The site on this plasmid stabilization system protein from Methanobrevibacter cuticularis poses a problem of mixed chemistry. Its strands carry lysines and arginines close to nonpolar side chains, and its C-terminal segment adds isoleucine and leucines. A binder has to cover the nonpolar surfaces while accommodating the charges around them. The starting design is a minibinder of 68 residues in three helices.

Target sequence: MLINLKKDISFKIKVYPQVDKFLKRLSKKDPLNLKQVMGSIREIEKEPYKYGFIQGSVKARKKRKGDYRIIYMVDDSTNPPEILIFQAEHRKKVYKNIEDLL

Starting binder sequence: DEDDREDAKSVAGNIYDNIKDKLREARAAGDKERERRILALARELAEVLREGPNMDKLLDIFLRLFAQ

Computed backbone of the complex, before any changes:
Amino acid sequence: MLINLKKDISFKIKVYPQVDKFLKRLSKKDPLNLKQVMGSIREIEKEPYKYGFIQGSVKARKKRKGDYRIIYMVDDSTNPPEILIFQAEHRKKVYKNIEDLL
Amino acid sequence: DEDDREDAKSVAGNIYDNIKDKLREARAAGDKERERRILALARELAEVLREGPNMDKLLDIFLRLFAQ
Repeated sequence: MLINLKKDISFKIKVYPQVDKFLKRLSKKDPLNLKQVMGSIREIEKEPYKYGFIQGSVKARKKRKGDYRIIYMVDDSTNPPEILIFQAEHRKKVYKNIEDLL
Repeated sequence: DEDDREDAKSVAGNIYDNIKDKLREARAAGDKERERRILALARELAEVLREGPNMDKLLDIFLRLFAQ
């Protein structure tokens, strides 16, 4: 008897603001790549543990799709468990000197 | 791995952008206690970057930033 069929597999997807901004930018400028990135997020939702950890990490998992990377973690401490998507970006990145904030 | 190092730098930039936004919001609200907590996280980020990027430490900062 299967007693877990309907309660079991639902993961809540949470995207952080920079991921939301990225997806909105793609929807305007590059809808084909939006479709690719959304498809990758859906694959993560289906199989959250399938993709390996970033080397040296016990928290961060990475899924690659073409030139895009999705960095996420699974939080099993909640009900429903959550998939926290920290980043879904093209490989190239730039950041500023953090000392400017202090 | 070179890809993993670049991912850590990218996440650090993401944290930096979010710190900037949340600090602006705290200052606009006059919320000195939240401002102090966010500045402490900014100092932690700077320290992690000086040590060499570590993804788990970066994600700890990220999660705590959004718990503010």

All structures and binding changes described here are computed from modelled interfaces; none is measured. Each candidate carries substitutions in the binder and is compared with the parent sequence, the best design up to that point.

## Candidate 1: D3P and D56N

Binder D3, in helix 1, forms a salt bridge with target R64, while D56, in helix 3, hydrogen-bonds to target S57 and the V58 backbone. Substituting both is predicted to impair binding. P3 finds no lasting partner, N56 bonds to the target G56 backbone instead, and binder D4 loses its salt bridge to target K62. Removing acids from a basic surface may be the cost, though neither substitution is tested alone.

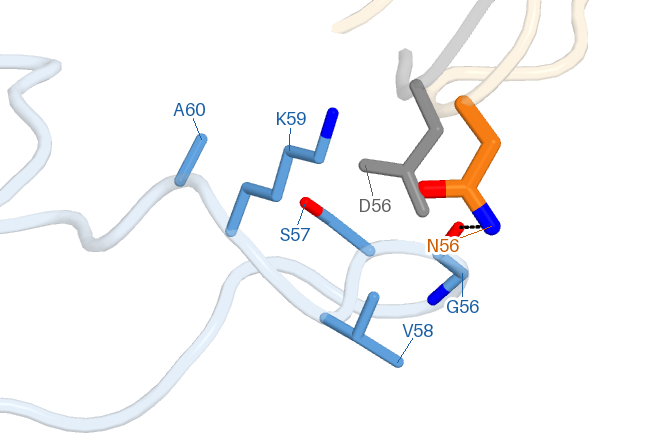
D56N beside target G56 to A60, with the old side chain gray, the new one orange and target residues blue. Each close-up shows one of several predicted models, with close polar atoms joined by dashes; the text counts only contacts that most of the models share.

## Candidate 2: S10Y

Binder S10, in helix 1, hydrogen-bonds to target Q87. Tyrosine here is predicted to impair binding. The ring rests against target Q87 and R91, but the serine's bond disappears, as does that from binder N14 to the target F86 backbone. The position seems better suited to a small hydroxyl side chain.

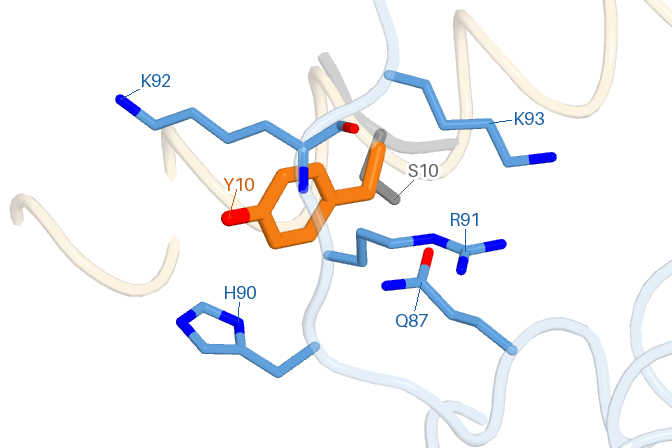
S10Y with target Q87 and H90 to K93.

## Candidate 3: K20F

Binder K20, in helix 1, lies against target L101 and near the like charge of target K96. Phenylalanine leaves predicted binding essentially unchanged. It keeps the L101 contact and removes the charge, which suggests that the repulsion matters little.

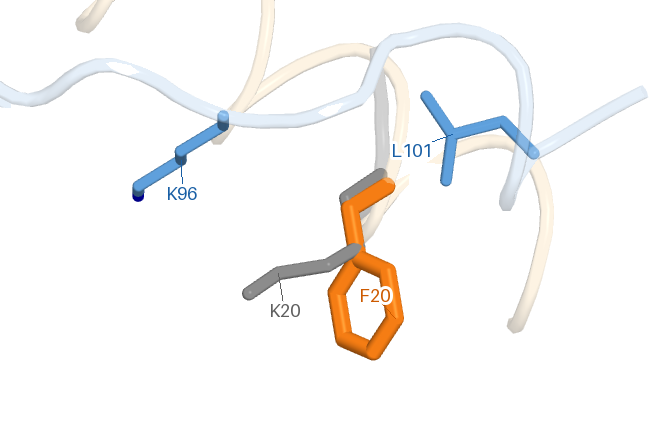
K20F with target K96 and L101.

## Candidate 4: L45I

In helix 2, binder L45 touches target I98. Its isomer isoleucine is predicted to impair binding. The I98 contact survives, but distant binder D4 loses its hold on target I54, Q55 and K62. Branching nearer the backbone may alter how the helices sit; the local contacts offer no explanation.

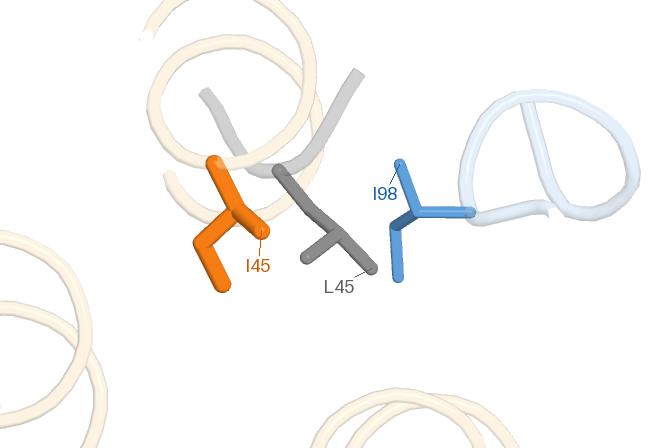
L45I next to target I98.

## Candidate 5: D1S and A42Y

Binder D1, at the N-terminus, grazes target Q55, and A42, in helix 2, only just reaches target I98 and L102. The pair is predicted to improve binding and becomes the parent sequence. S1 has no persistent contact, whereas Y42 lies against target L101. The binder also shifts, with S10 gaining bonds to target R69 and Q87. The larger ring plausibly fills space that alanine leaves open, but its share of the gain cannot be separated.

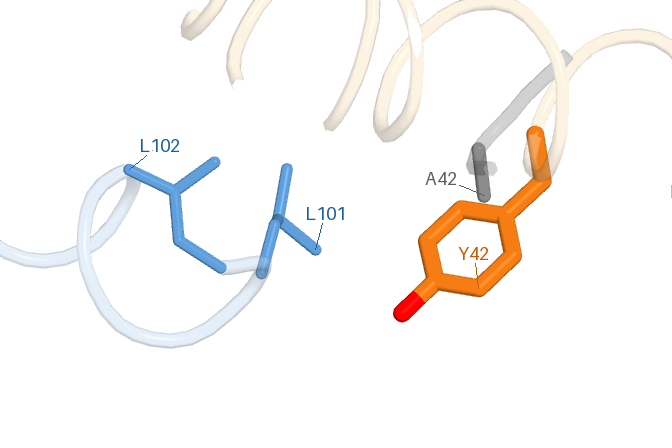
A42Y with target L101 and L102.

## Candidate 6: E6R and D56E

Binder E6, in helix 1, is marginally in touch with target R69 and V94, while D56 bonds to the target's S57 and V58 backbone. These substitutions are predicted to impair binding. R6 merely brushes target R91, and E56 gives up the hydrogen bonds for a faint contact with target G56. Glutamate keeps the charge, so the loop may require aspartate's length, although adding arginine near basic residues could also hurt.

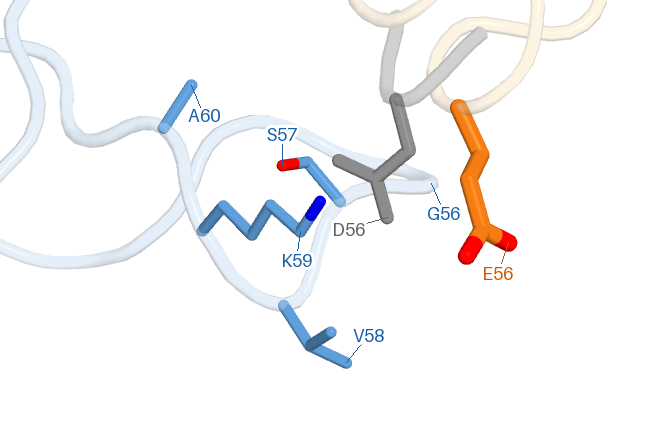
D56E alongside target G56 to A60.

## Candidate 7: A46V, L49E and F62L

In helix 2, binder A46 skims target L101 and L102, and L49 packs against both. In helix 3, F62 meets target Y16 and F86. The combination is predicted to impair binding. The binder moves, V46 and E49 make no stable contact, and L62 retains both aromatic partners. A carboxylate is a poor match for leucines, making L49E a likely contributor.

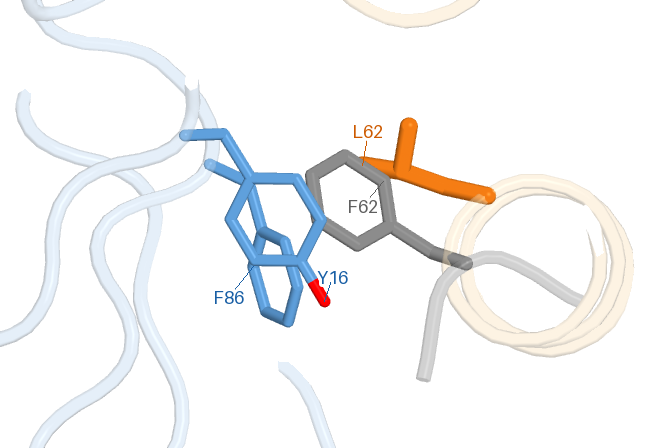
F62L with target Y16 and F86.

## Candidate 8: S10D and M55Q

Binder S10 now bonds to target R69 and Q87 and touches Y95. Binder M55, in helix 3, covers target I54, S57 and A60. Together the substitutions are predicted to impair binding severely, and the complex cannot be modelled with confidence. Losing the hydroxyl or making position 55 polar could be responsible, but no reliable contacts are available to decide.

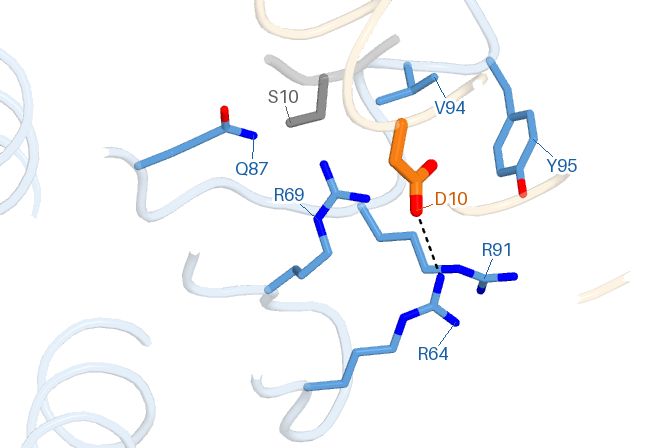
S10D with target R64, R69, Q87, R91, V94 and Y95.

## Candidate 9: F62M

Binder F62 sits against the rings of target Y16 and F86. Methionine is predicted to impair binding. It reaches the same partners, so the difference probably lies in fit: a flexible chain covers aromatic neighbours less well than a flat, rigid ring.

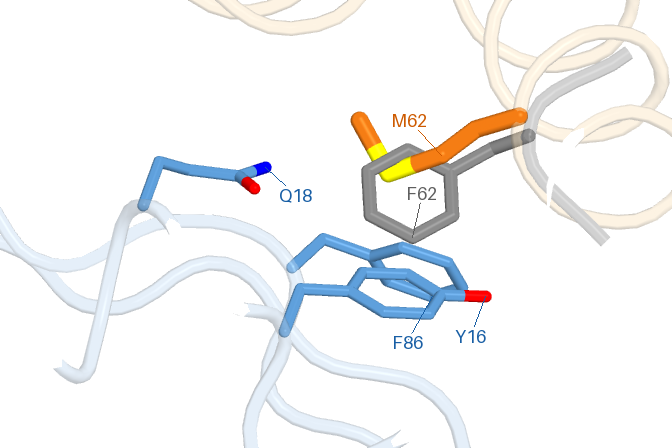
F62M with target Y16, Q18 and F86.

## Candidate 10: D7Q, N14S and L63K

In helix 1, binder D7 forms salt bridges with target K62 and R69, and N14 bonds to the target F86 backbone. Binder L63, in helix 3, contacts target M73 and F86. This set is predicted to impair binding substantially. Q7 touches the basic residues without charge pairing, S14 bonds to target Q87 instead, and K63 pairs with target D75 while lying against L84 and F86. The lost backbone bond and a charge beside nonpolar residues may outweigh the new salt bridge.

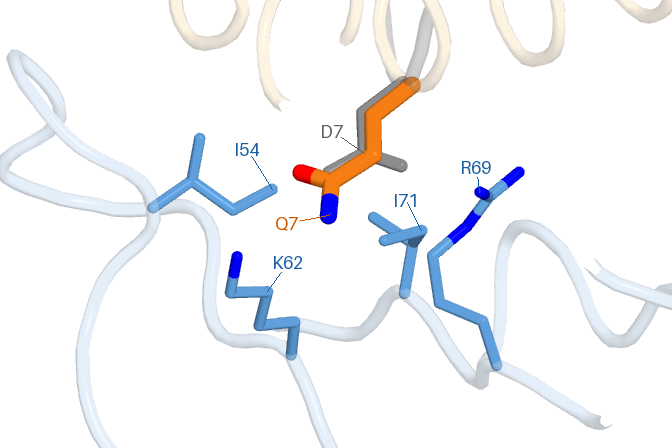
D7Q among target I54, K62, R69 and I71.

## Candidate 11: Y16K

Binder Y16, in helix 1, leans on target L101. With lysine, predicted binding stays about the same. K16 contacts target L101 and L102 and bonds to the D100 backbone, while binder Y42 and L45 lose their packing against L101. The gains and losses appear to cancel.

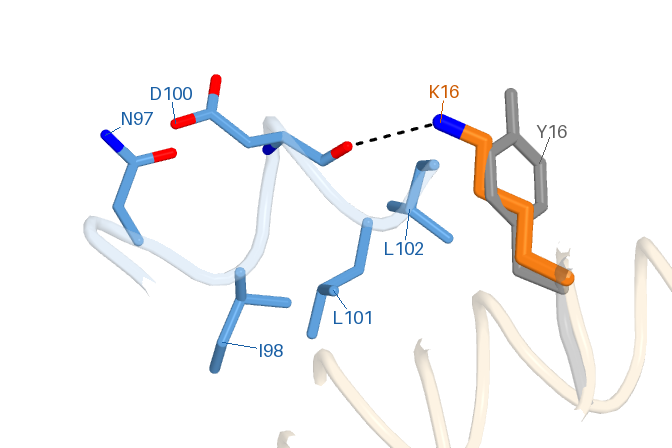
Y16K with target N97, I98, D100, L101 and L102.

## Candidate 12: D7N, N14F and L49R

These substitutions replace binder D7, paired with target K62 and R69; N14, bonded to the target F86 backbone; and L49, against target L101 and L102. They are predicted to impair binding greatly, and no trustworthy arrangement of the complex emerges. Each changes the chemistry of an existing contact, so the cause cannot be narrowed to one.

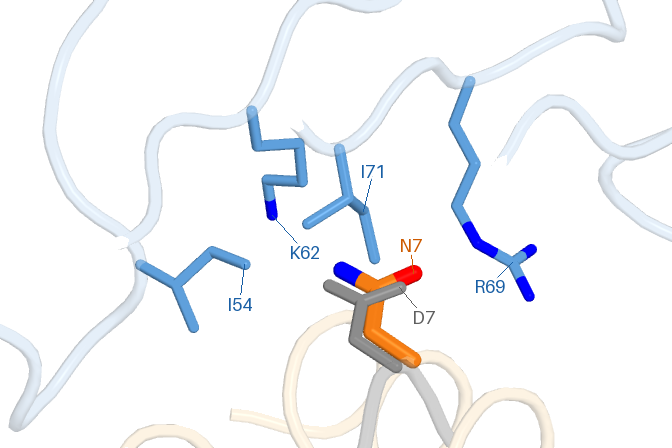
D7N among target I54, K62, R69 and I71.

## Candidate 13: D3E, D7A and L45Y

Binder D3 pairs with target R64, D7 pairs with target K62 and R69, and L45 now touches target L101. Changing all three is predicted to improve binding, and this candidate becomes the parent sequence. The longer E3 bridges both R64 and R69, A7 makes only light contact, and Y45 stays on L101. Binder D4 regains its bonds to target K62 and the Q55 backbone. Neighbouring acids thus seem to take over the work of D7, although no substitution can be credited individually.

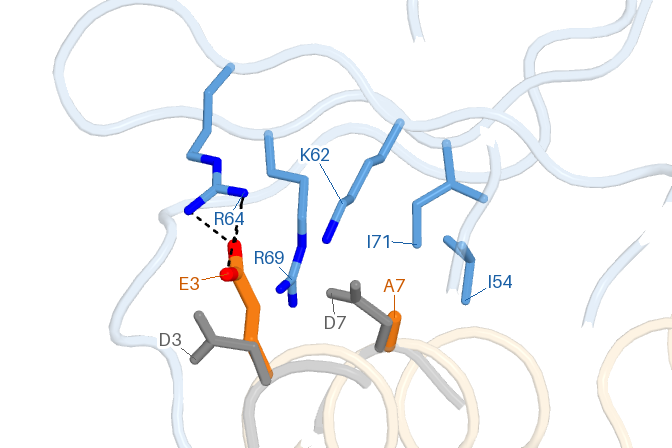
D7A and D3E with target I54, K62, R64, R69 and I71.

## Candidate 14: F62M

In the new parent sequence, binder F62 still meets target Y16 and F86. Methionine is again predicted to impair binding. Both contacts persist, and binder N14 gains contacts with target Y16 and Q87. The same result in a second background supports a preference for the ring.

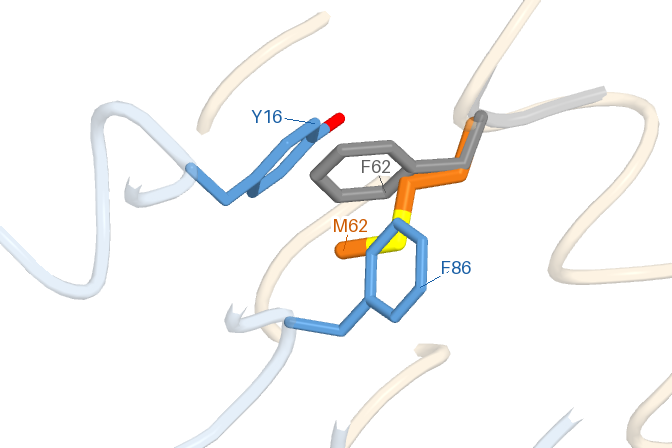
F62M against target Y16 and F86.

## Candidate 15: N18S

Binder N18, in helix 1, lies at the fringe of the interface, scarcely reaching target P17 and Q18. Serine is predicted to improve binding and is carried into the parent sequence. S18 only grazes target Q18. A smaller side chain may ease the approach, but the contacts do not account for the gain.

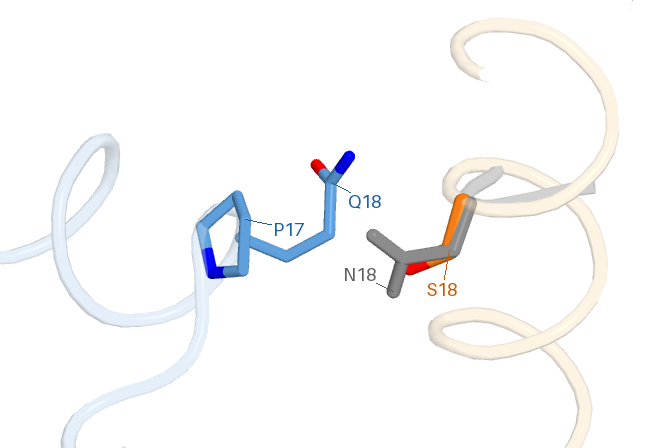
N18S near target P17 and Q18.

## Candidate 16: A12G, Y42F and F66W

Binder A12, in helix 1, brushes target L101, and Y42 now bonds to that residue's backbone. Binder F66, in helix 3, covers target Y16 and P17. The three substitutions are predicted to impair binding sharply. G12 loses contact, F42 touches target I98, L101 and L102 without the hydrogen bond, and W66 spreads over target K14 to P17, L84 and F86. The wider contact may not repay the missing hydroxyl, crowding by tryptophan or glycine's tendency to loosen a helix.

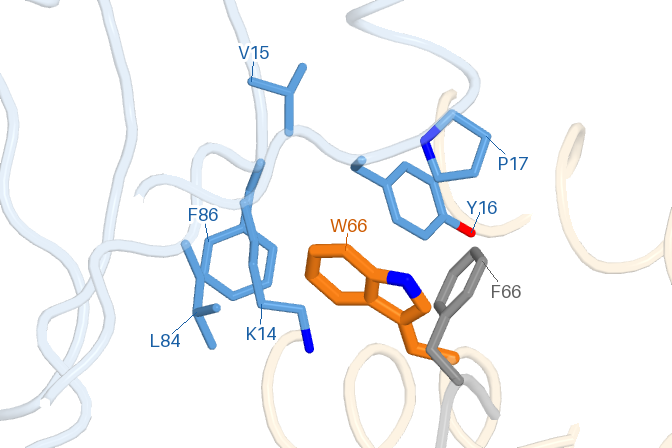
F66W with target K14 to P17, L84 and F86.

## Candidate 17: E6D, K9D and N14M

Along helix 1, binder E6 and K9 lightly touch target Y95 and nearby residues, while N14 bonds to the target F86 backbone. This combination is predicted to impair binding strongly. The binder shifts, D6 pairs with target R69, and D9 meets target K93. M14 lies against target Q18 and F86 without the backbone bond, and binder S10 loses contact with target E89 and Y95. Disruption of this polar network probably outweighs the added charge pairing.

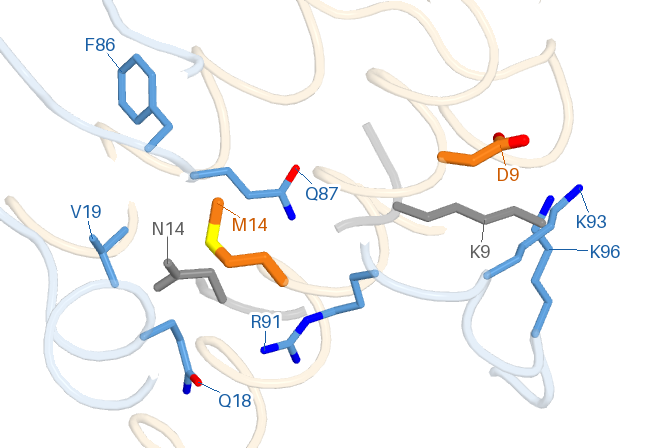
N14M and K9D with target Q18, V19, F86, Q87, R91, K93 and K96.

## Candidate 18: K9A and D60S

Binder K9 makes glancing contact with target Y95, K96 and I98, as does D60, in helix 3, with target K59. Shortening both is predicted to leave binding much as it is. A9 and S60 remain marginal, suggesting that neither position contributes much.

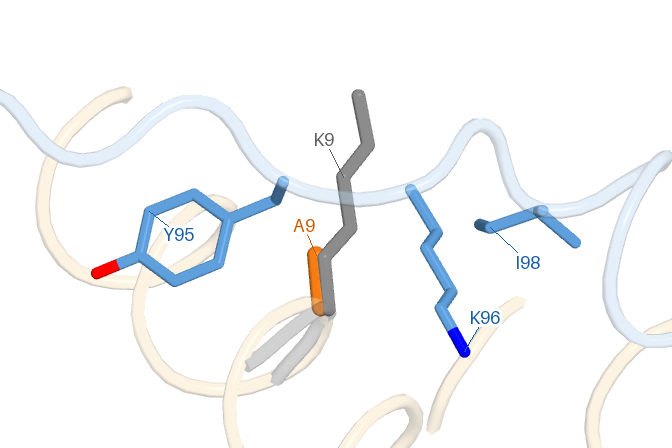
K9A near target Y95, K96 and I98.

## What the target asks of a binder

The best design is candidate 15, which accumulates D1S, D3E, D7A, N18S, A42Y and L45Y. It is predicted to bind far better than the starting design, and its interface is modelled with confidence.

Final binder sequence: SEEDREAAKSVAGNIYDSIKDKLREARAAGDKERERRILALYREYAEVLREGPNMDKLLDIFLRLFAQ

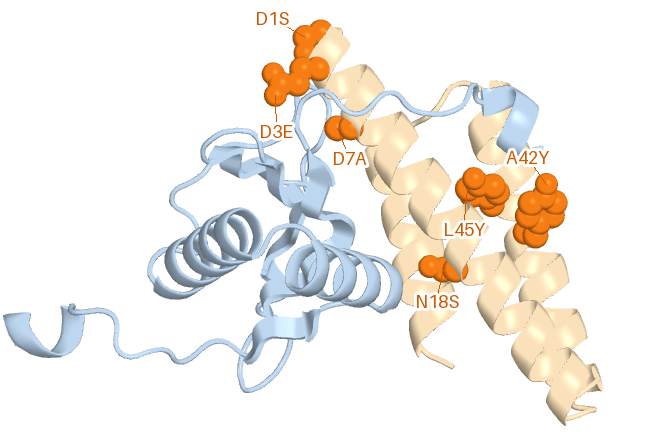
The final complex, with the target pale blue, the binder pale orange and side chains that differ from the start as orange spheres.

The predictions favor acids at binder positions 3 and 4, facing target R64, R69 and K62; with these in place, position 7 can be alanine. They also favor compact hydrogen-bonding side chains: binder S10 at target Q87, E89 and Y95, N14 at the target F86 backbone, and D56 at the target S57 loop. Every candidate altering one of these three fares worse, though only position 10 is tested alone.

On the nonpolar surfaces, the favored design places binder Y42, Y45 and L49 around target L101, with L49 also reaching I98 and L102. Binder M55, L59, F62, L63 and F66 cover the surface running from target A60 across F86 to Y16, and the evidence for an aromatic ring is clearest at position 62. Binder positions 9, 16, 20 and 60 tolerate the changes tried, and position 18 prefers serine to asparagine.

The predictions argue against a bulky ring at position 10, methionine at 62 and isoleucine at 45. Less directly, they discourage charged or polar replacements at 49, 55 and 63, and exchanging a well-placed hydrogen bond for broader contact.